# Fitting a nanobody to the archaeal UPF0179 protein DRN89_00065

The site on the archaeal UPF0179 protein DRN89_00065 poses a problem of mixed chemistry. Its strands and loops carry acidic, basic and nonpolar side chains close together, so a binder must cover greasy surface while accommodating charges of both signs.

Target sequence: MSEKKITTFVGEAQAIEGLTFVFVGKTTECDECKLKPVCIDNLEKGRVYRVVSVKDKVHSCPIHKDHVRLVEVEIAPIDVLIDPNLAYEGAIITFTPLLCHEERCKYYRYCHPPGLNPGEKCRIIKVKKKVQCPIDGVLMKATVIPQL

Starting nanobody: QVQLQESGGGLVQAGGSLTLSCAVSGLTSYIDAYGWFRQAPGKEREFVAAIKVGNGDTYYTDSVKGRFTISRDNAKNTVFLQMNSLKPEDTAVYYCAAEIAAFGPPPDELDDFDYWGQGTQVTVSS

Predicted starting complex, target first:
Amino acid sequence: MSEKKITTFVGEAQAIEGLTFVFVGKTTECDECKLKPVCIDNLEKGRVYRVVSVKDKVHSCPIHKDHVRLVEVEIAPIDVLIDPNLAYEGAIITFTPLLCHEERCKYYRYCHPPGLNPGEKCRIIKVKKKVQCPIDGVLMKATVIPQL
Amino acid sequence: QVQLQESGGGLVQAGGSLTLSCAVSGLTSYIDAYGWFRQAPGKEREFVAAIKVGNGDTYYTDSVKGRFTISRDNAKNTVFLQMNSLKPEDTAVYYCAAEIAAFGPPPDELDDFDYWGQGTQVTVSS
């Protein structure tokens, strides 16, 4: 079962199969661009995407130095920390991380992951390992994919 | 699911070379990185080398730098480990592994990897 493929344009540096990126949204120059429906409007700001195929078609872009290239992307899986009691592969859960502001914690990025906001649903793809959080006790590191 | 199958192991004299291959099948579009690990008798499985799919960045444990090279063939869904200047201490079962999570740290820990092969034996004689 494959994820939904989305056709979009990316800069040449990102037009590499397997490359991941966070979609940061548009600039004001994009509002008048004829490619906006395929380049901007089909992606969600803040979501992590992976390039799954690179196409031959290119187009000029006022933002990118050279040009943009047509690709297909999918929403990328990401690692997060979750409640071990919810950690079952295949399950759909609501992402409810601790609100911890310790940026030097080695687990910080798994509580504040790119591409998934607190309150959003996600599907657990792999359960990895338990980790000890000094504040919240035992948590489970798992790979999830946002559920749209 | 992702399936990984190693091949190319065997017996080789010290100073010799071997190329390990890892055939990858299944949902390969999710894969962010591939790695090679090894386990000598009586020891824990340890990191050898890894390659990021997107940018091609490679990582090596210190004991193999300059001697081992990890690479991929995108068209064949195959990962390689070229091992040169082999030493008896390189004797181990070598495992291919894959990691699916995006934006992971440098992939040098066992628990960063989601899928594993069955392993192939490499024996380096004196």
């Amino acid at each position: 079962m494959s994820e939904k493929k989305i056709t979009t344009f990316v800069g040449e540096a990102q037009a590499i199969e397997g490359l991941t990126f966070v979609f940061v949204g548009k600039t004001t120059e994009c509002d008048e661009c004829k490619l906006k429906p395929v380049c901007i409007d089909n992606l969600e700001k803040g979501r992590v995407y992976r390039v799954v195929s690179v196409k031959d078609k290119v187009h000029s872009c006022p933002i990118h130095k050279d040009h943009v290239r047509l690709v297909e992307v999918e929403i990328a899986p990401i690692d997060v920390l979750i409640d071990p009691n919810l950690a079952y592969e295949g399950a759909i859960i609501t992402f409810t991380p601790l609100l911890c502001h310790e940026e030097r914690c080695k687990y910080y990025r798994y509580c504040h992951p790119p591409g998934l906001n607190p309150g959003e649903k996600c599907r657990i793809i792999k359960v990895k390992k338990k980790v000890q959080c000094p504040i919240d006790g035992v948590l489970m590191k798992a790979t999830v994919i946002p559920q749209l | 699911q992702v399936q990984l199958q190693e091949s190319g192991g065997g017996l080789v004299q010290a100073g010799g070379s071997l190329t390990l291959s890892c055939a990858v099948s299944g949902l390969t579009s999710y894969i962010d990185a591939y790695g090679w690990f090894r386990q000598a008798p009586g020891k824990e499985r340890e990191f050898v080398a890894a390659i990021k799919v997107g940018n091609g960045d490679t990582y090596y444990t210190d004991s193999v730098k300059g001697r081992f090279t990890i690479s991929r063939d995108n068209a064949k869904n195959t990962v390689f480990l070229q091992m040169n200047s082999l030493k008896p201490e390189d004797t181990a079962v070598y495992y291919c592994a894959a990691e699916i999570a995006a934006f992971g740290p440098p992939p040098d820990e066992l628990d960063d990897f989601d899928y594993w092969g069955q392993g192939t034996q490499v024996t380096v004689s004196s």

All structures and outcomes here are computed, not measured. Residues are numbered sequentially along each chain, without an antibody numbering scheme. Each round alters the current lead, the best nanobody so far, and is compared with it.

## Round 1: L27W and A101R

L27 in CDR1 grazes target M1, and A101 in CDR3 rests against target I78 and D79. What happens when both grow larger?

Prediction: The variant ranks lower. Its placement on the target is uncertain, so no new contacts explain the result. Arginine could in principle pair with D79, but may need more room than this position offers.

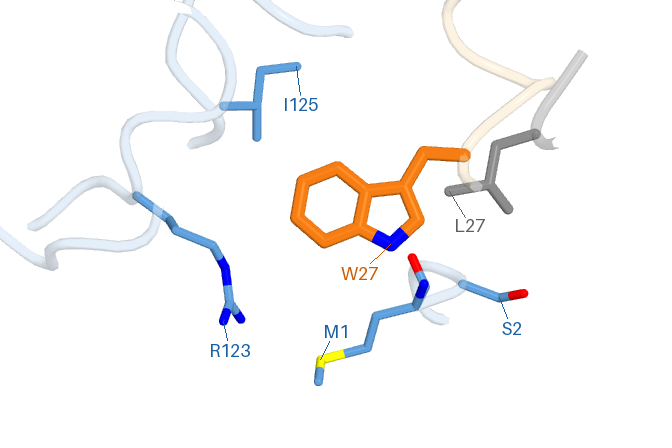
L27W near target M1, S2, R123 and I125, with the old side chain gray, the new one orange and target residues blue. In every panel, a dashed line is a polar contact in that particular model; the text follows the consensus of the predictions, so the two can differ.

## Round 2: G54R and D111E

G54 in CDR2 skims target residues I16 to L19, while D111 in CDR3 forms a salt bridge with target K129. How do an arginine and a longer acid fare?

Prediction: The modelled interaction gets much weaker, and no reliable binding arrangement emerges. Glutamate preserves the charge, so crowding at the former glycine is a tempting explanation, though either substitution could be responsible.

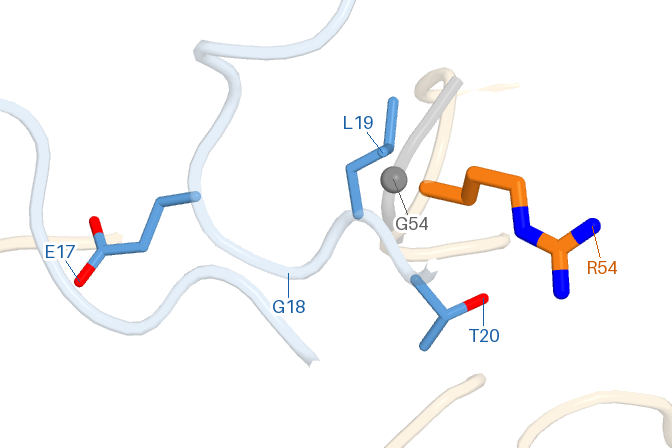
G54R beside target E17, G18, L19 and T20.

## Round 3: L27P and Y115H

L27 has only its light contact with target M1, and Y115 in CDR3 lies against target K126. What do proline and histidine do here?

Prediction: This pair ranks worse, with a pose too uncertain to interpret. Proline restricts the backbone, and histidine offers a smaller ring to the lysine's hydrocarbon stem; either might matter.

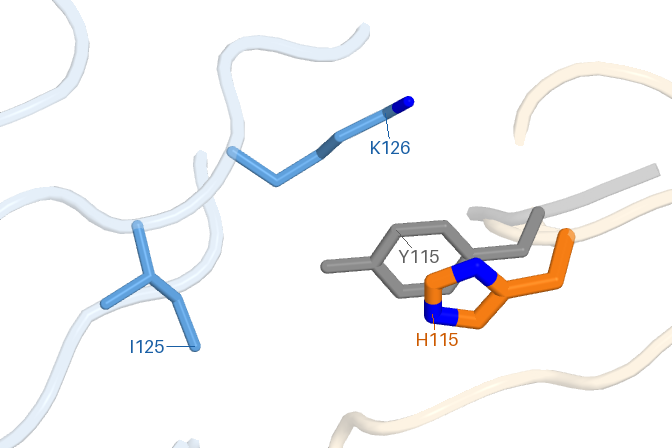
Y115H with target I125 and K126.

## Round 4: I31L and G104D

I31 in CDR1 brushes target R50, and G104 in CDR3 brushes target R109. What follows from reshaping the first and making the second acidic?

Prediction: The combination is predicted to be deleterious. No dependable complex shows whether the aspartate reaches R109. Glycine permits backbone angles that other residues resist, which may count for more than a nearby opposite charge.

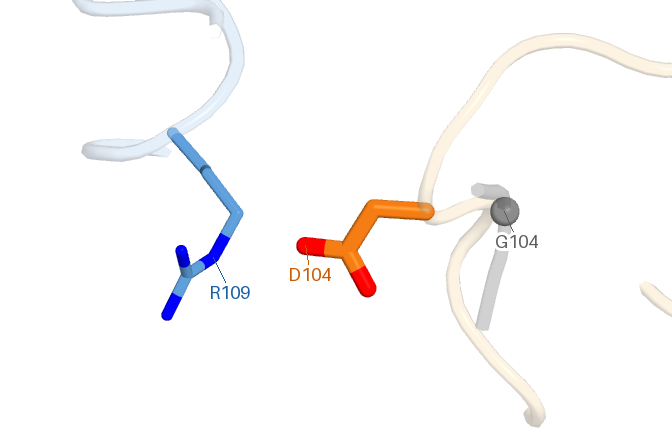
G104D near target R109.

## Round 5: S29T, D32E and D114S

In CDR1, S29 lightly touches target R50, V52 and E74, and D32 forms a salt bridge with R50. In CDR3, D114 contacts target K126, including a backbone hydrogen bond, and pairs with target K128. How does the nanobody respond to these three substitutions?

Prediction: It ranks far higher, and all three carry forward in the new lead. T29 hydrogen-bonds to E74, E32 keeps the R50 bridge, and the nanobody's Y30 settles against R50 and V52, hydrogen-bonding to the V52 backbone. S114 only grazes K126, K128 and target T143. A better-seated CDR1 may outweigh the lost K128 bridge, but no single substitution can be credited.

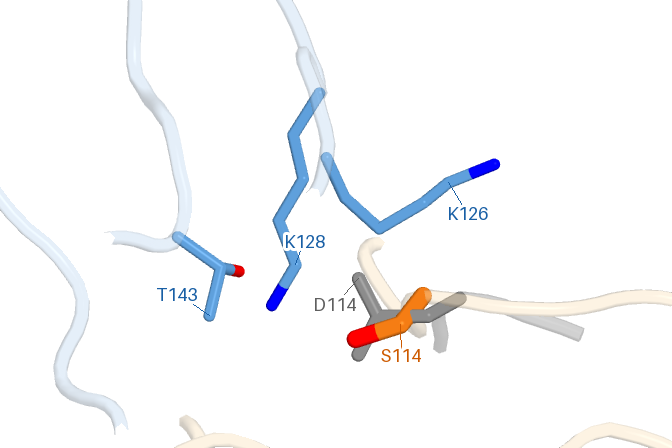
D114S among target K126, K128 and T143.

## Round 6: Y30K and E32N

Y30 contacts and hydrogen-bonds to target R50 and V52, while E32 pairs with R50. What if CDR1 gains a positive charge and gives up a negative one?

Prediction: The variant is predicted to bind worse. K30 touches target E3 and forms a salt bridge with target E74, but leaves R50 and V52. N32 merely skims target G18 and T20. The new ion pair probably cannot repay the lost hold on R50.

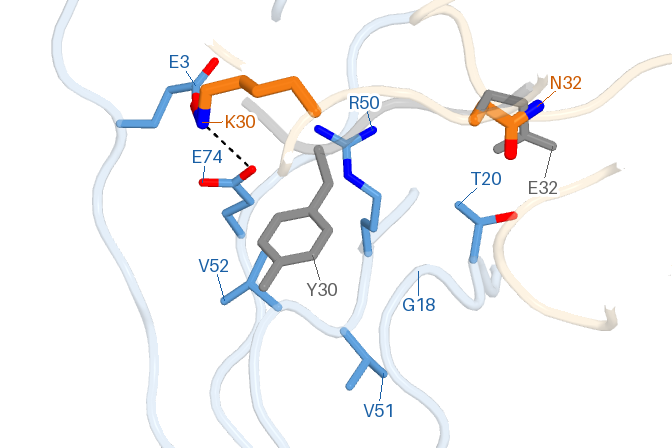
Y30K and E32N with target E3, G18, T20, R50, V52 and E74.

## Round 7: Y30K, A101S and L110A

Y30 sits on target R50 and V52, A101 meets target I78 and D79, and L110 in CDR3 has no lasting target contact. How does lysine at 30 fare alongside serine at 101 and alanine at 110?

Prediction: The design ranks lower. K30 stays against R50 and V52 but lacks the tyrosine's hydrogen bonds. S101 adds hydrogen bonds to D79, and A110 remains out of contact. The nanobody's E109 loses target Y110 and K141. These losses may outweigh the serine's new bonds.

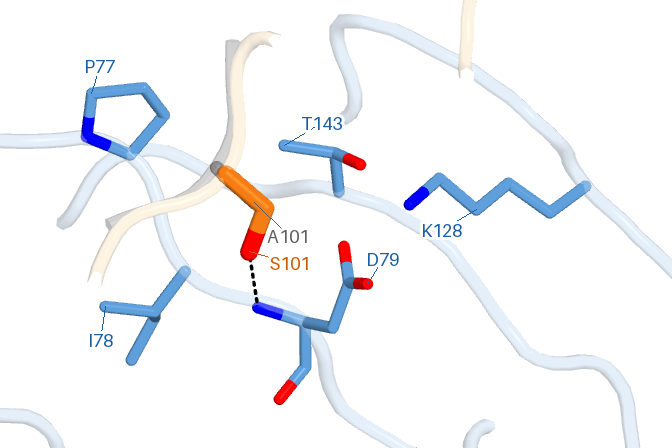
A101S with target P77, I78, D79, K128 and T143.

## Round 8: D112E, S114E and Y115F

In CDR3, D112 contacts target K128 and K129 and pairs with target K141. S114 grazes target K126, K128 and T143, and Y115 leans on K126. What comes of two glutamates and a phenylalanine?

Prediction: The modelled interaction gets weaker. E112 keeps the K141 bridge, and E114 pairs with K128 and hydrogen-bonds to T143, but both approach the target's acidic D79. The nanobody's E99 loses its own K128 bridge, and F115 makes only glancing contact. Repulsion from D79 may offset the attraction of the lysines.

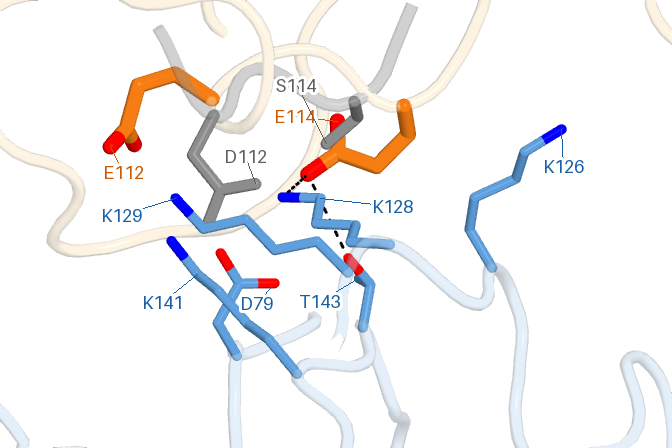
D112E and S114E with target D79, K126, K128, K129, K141 and T143.

## Round 9: G54P, F103Y and G104D

G54 skims target I16 to L19. F103 in CDR3 nestles against target V22, V48 and P114, while G104 has no stable contact. What is the effect of a stiffer CDR2 and a more polar CDR3?

Prediction: Together they rank worse. P54 meets target G18 and L19, but Y103 leaves the nonpolar patch for target R109, and D104 finds no steady partner. The patch may be a poor home for a hydroxyl, or losing glycine 104 may redirect the loop.

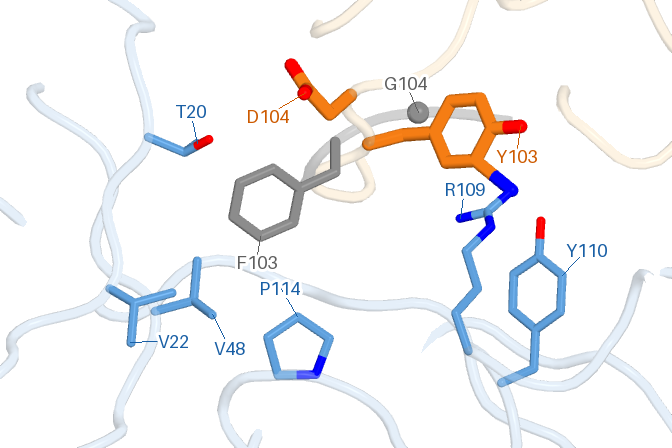
F103Y and G104D with target T20, V22, V48, R109, Y110 and P114.

## Round 10: T29S and E32N

T29 hydrogen-bonds to target E74, and E32 pairs with target R50. How do two smaller, neutral side chains compare?

Prediction: The variant is expected to bind worse. S29 and N32 make only faint contacts, and the nanobody's Y30 shifts from target V52 toward target P77. As in round 6, the loss of the R50 salt bridge is a plausible cause, although again it is not tested alone.

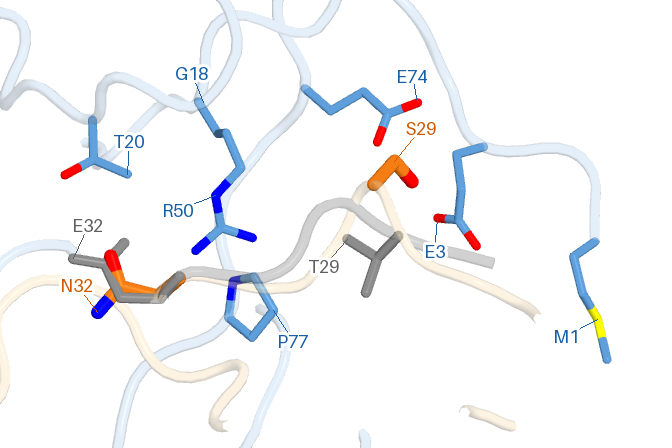
T29S and E32N with target E3, G18, T20, R50, E74 and P77.

## Round 11: Y30K and A33D

Y30 lies against target R50 and V52, and A33 in CDR1 has no steady target contact. What does lysine at 30 do with aspartate at 33?

Prediction: The pair is predicted to be beneficial, and both substitutions join the current lead. K30 keeps R50 and V52, extends to target G18, and forms a salt bridge with target E17. Its backbone hydrogen-bonds to R50 and target E74. D33 makes no steady contact, so any help from it is probably indirect. Given rounds 6 and 7, the lysine's value seems to depend on accompanying changes.

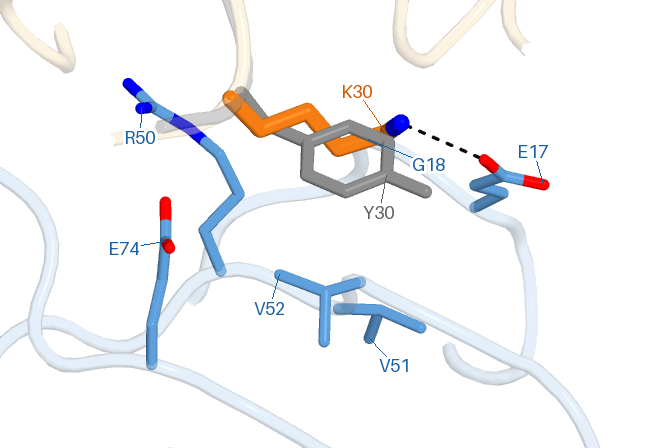
Y30K with target E17, G18, R50, V51, V52 and E74.

## Round 12: K30Y, A101N and A102P

K30 pairs with target E17, and A101 touches target I78. A102 in CDR3 contacts target T20 and shares a backbone hydrogen bond with target P77. What happens with tyrosine, asparagine and proline in their places?

Prediction: The design ranks far worse and cannot be placed with confidence. Tyrosine cannot form the E17 salt bridge, and proline lacks the backbone NH needed to donate a hydrogen bond to P77. Either loss could contribute, as could the larger residue at 101.

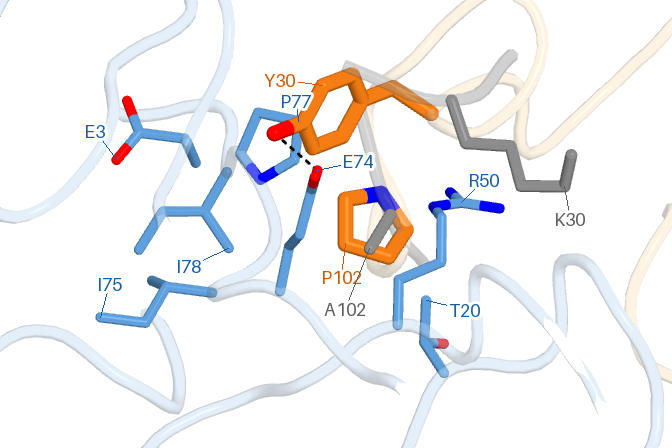
K30Y and A102P with target E3, T20, R50, E74, P77 and I78.

## Round 13: E32A, G54S and Y115M

E32 pairs with target R50, G54 skims target I16 to L19, and Y115 rests on target K126. How does one substitution in each CDR play out?

Prediction: A much weaker interaction is modelled, with no trustworthy pose. Alanine cannot balance the charge of R50, which fits the results with E32N. The added side chain at 54 and the lost ring at 115 may share the blame.

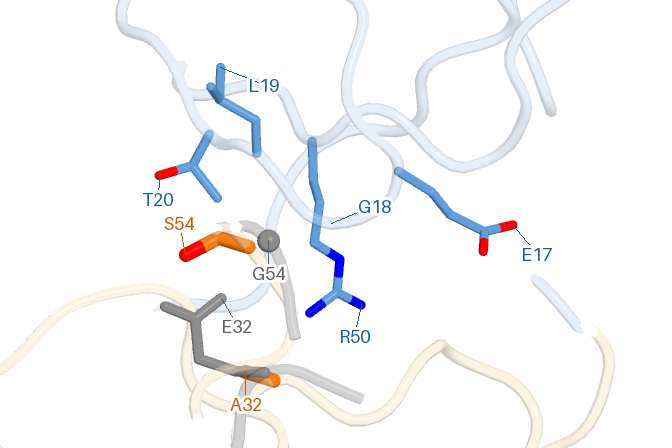
G54S and E32A with target E17, G18, L19, T20 and R50.

## Round 14: G54L, I100L and A101V

G54 lies close to target I16 to L19. I100 in CDR3 fits against target P77, I125 and T143, with a backbone hydrogen bond to target R50, and A101 touches target I78. What do three branched, nonpolar replacements bring?

Prediction: The variant ranks far lower, and its contacts cannot be established. Leucine branches differently from isoleucine, and the other two substitutions add bulk, so a poorer fit is plausible.

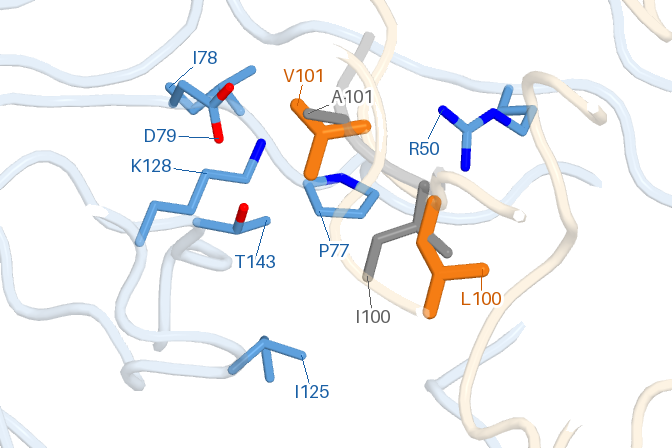
A101V and I100L, overlaid on the earlier design's pose, with target R50, P77, I78, D79, I125 and T143.

## Round 15: T29S and A101S

T29 now rests against target E3 and P77, and A101 against target I78. How does serine fare at both positions?

Prediction: The pair is predicted to bind worse. S29 hydrogen-bonds to target R50, and S101 to target D79 and T143, but the E3 and I78 contacts fade, and K30 loses its backbone bond to target E74. As in round 7, the new hydrogen bonds may do little more than replace bonds to water.

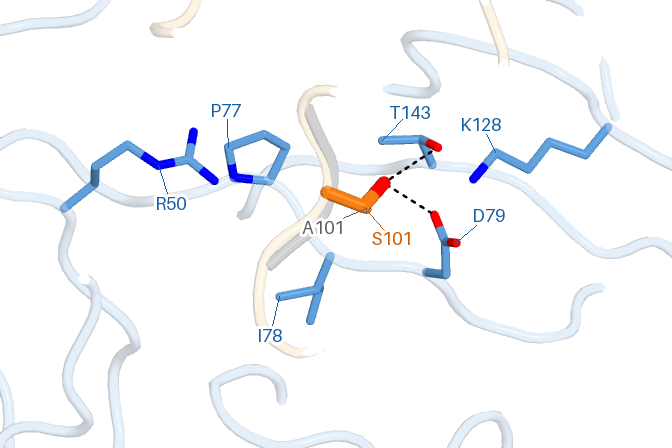
A101S with target R50, P77, I78, D79, K128 and T143.

## Which design ranks highest?

The round 11 design, carrying S29T, Y30K, D32E, A33D and D114S, is the best overall. It ranks far above the start and has a confidently predicted interface.

Final nanobody: QVQLQESGGGLVQAGGSLTLSCAVSGLTTKIEDYGWFRQAPGKEREFVAAIKVGNGDTYYTDSVKGRFTISRDNAKNTVFLQMNSLKPEDTAVYYCAAEIAAFGPPPDELDDFSYWGQGTQVTVSS

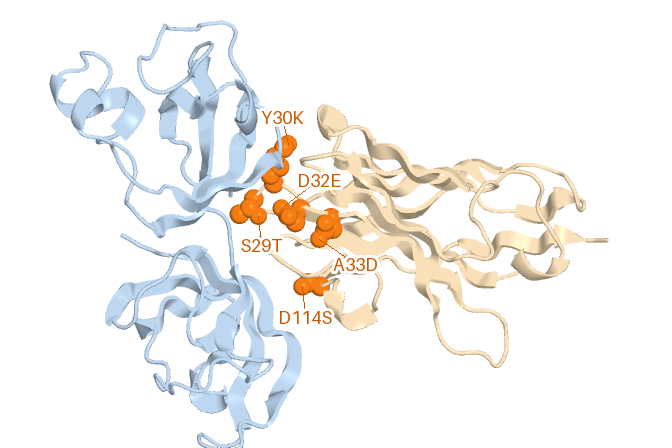
The final complex, with the target pale blue, the nanobody pale orange, and side chains that differ from the start as orange spheres.

## What does this target want from a binder?

Every round changes several residues, so these preferences are inferences. In CDR1, the predictions favor an acid at 32 facing target R50, and threonine at 29, with T28 and T29 meeting target E3. Lysine at 30 is favored alongside E32 and D33, where it reaches target E17.

In CDR3, they favor a compact nonpolar core: I100 against target P77 and I125, a small A101 beside target I78, A102 with its backbone free to bond to P77, and F103 on target V22 and V48. Around that core, E99 and D111 pair with target K128 and K129, while a neutral S114 and the ring of Y115 meet target K126.

The predictions argue against neutralizing position 32, crowding more acids near target D79, or putting proline at 102. Every variant that replaces L27, G54, A101, G104 or Y115 also ranks lower, so these nanobody residues are best left as they are.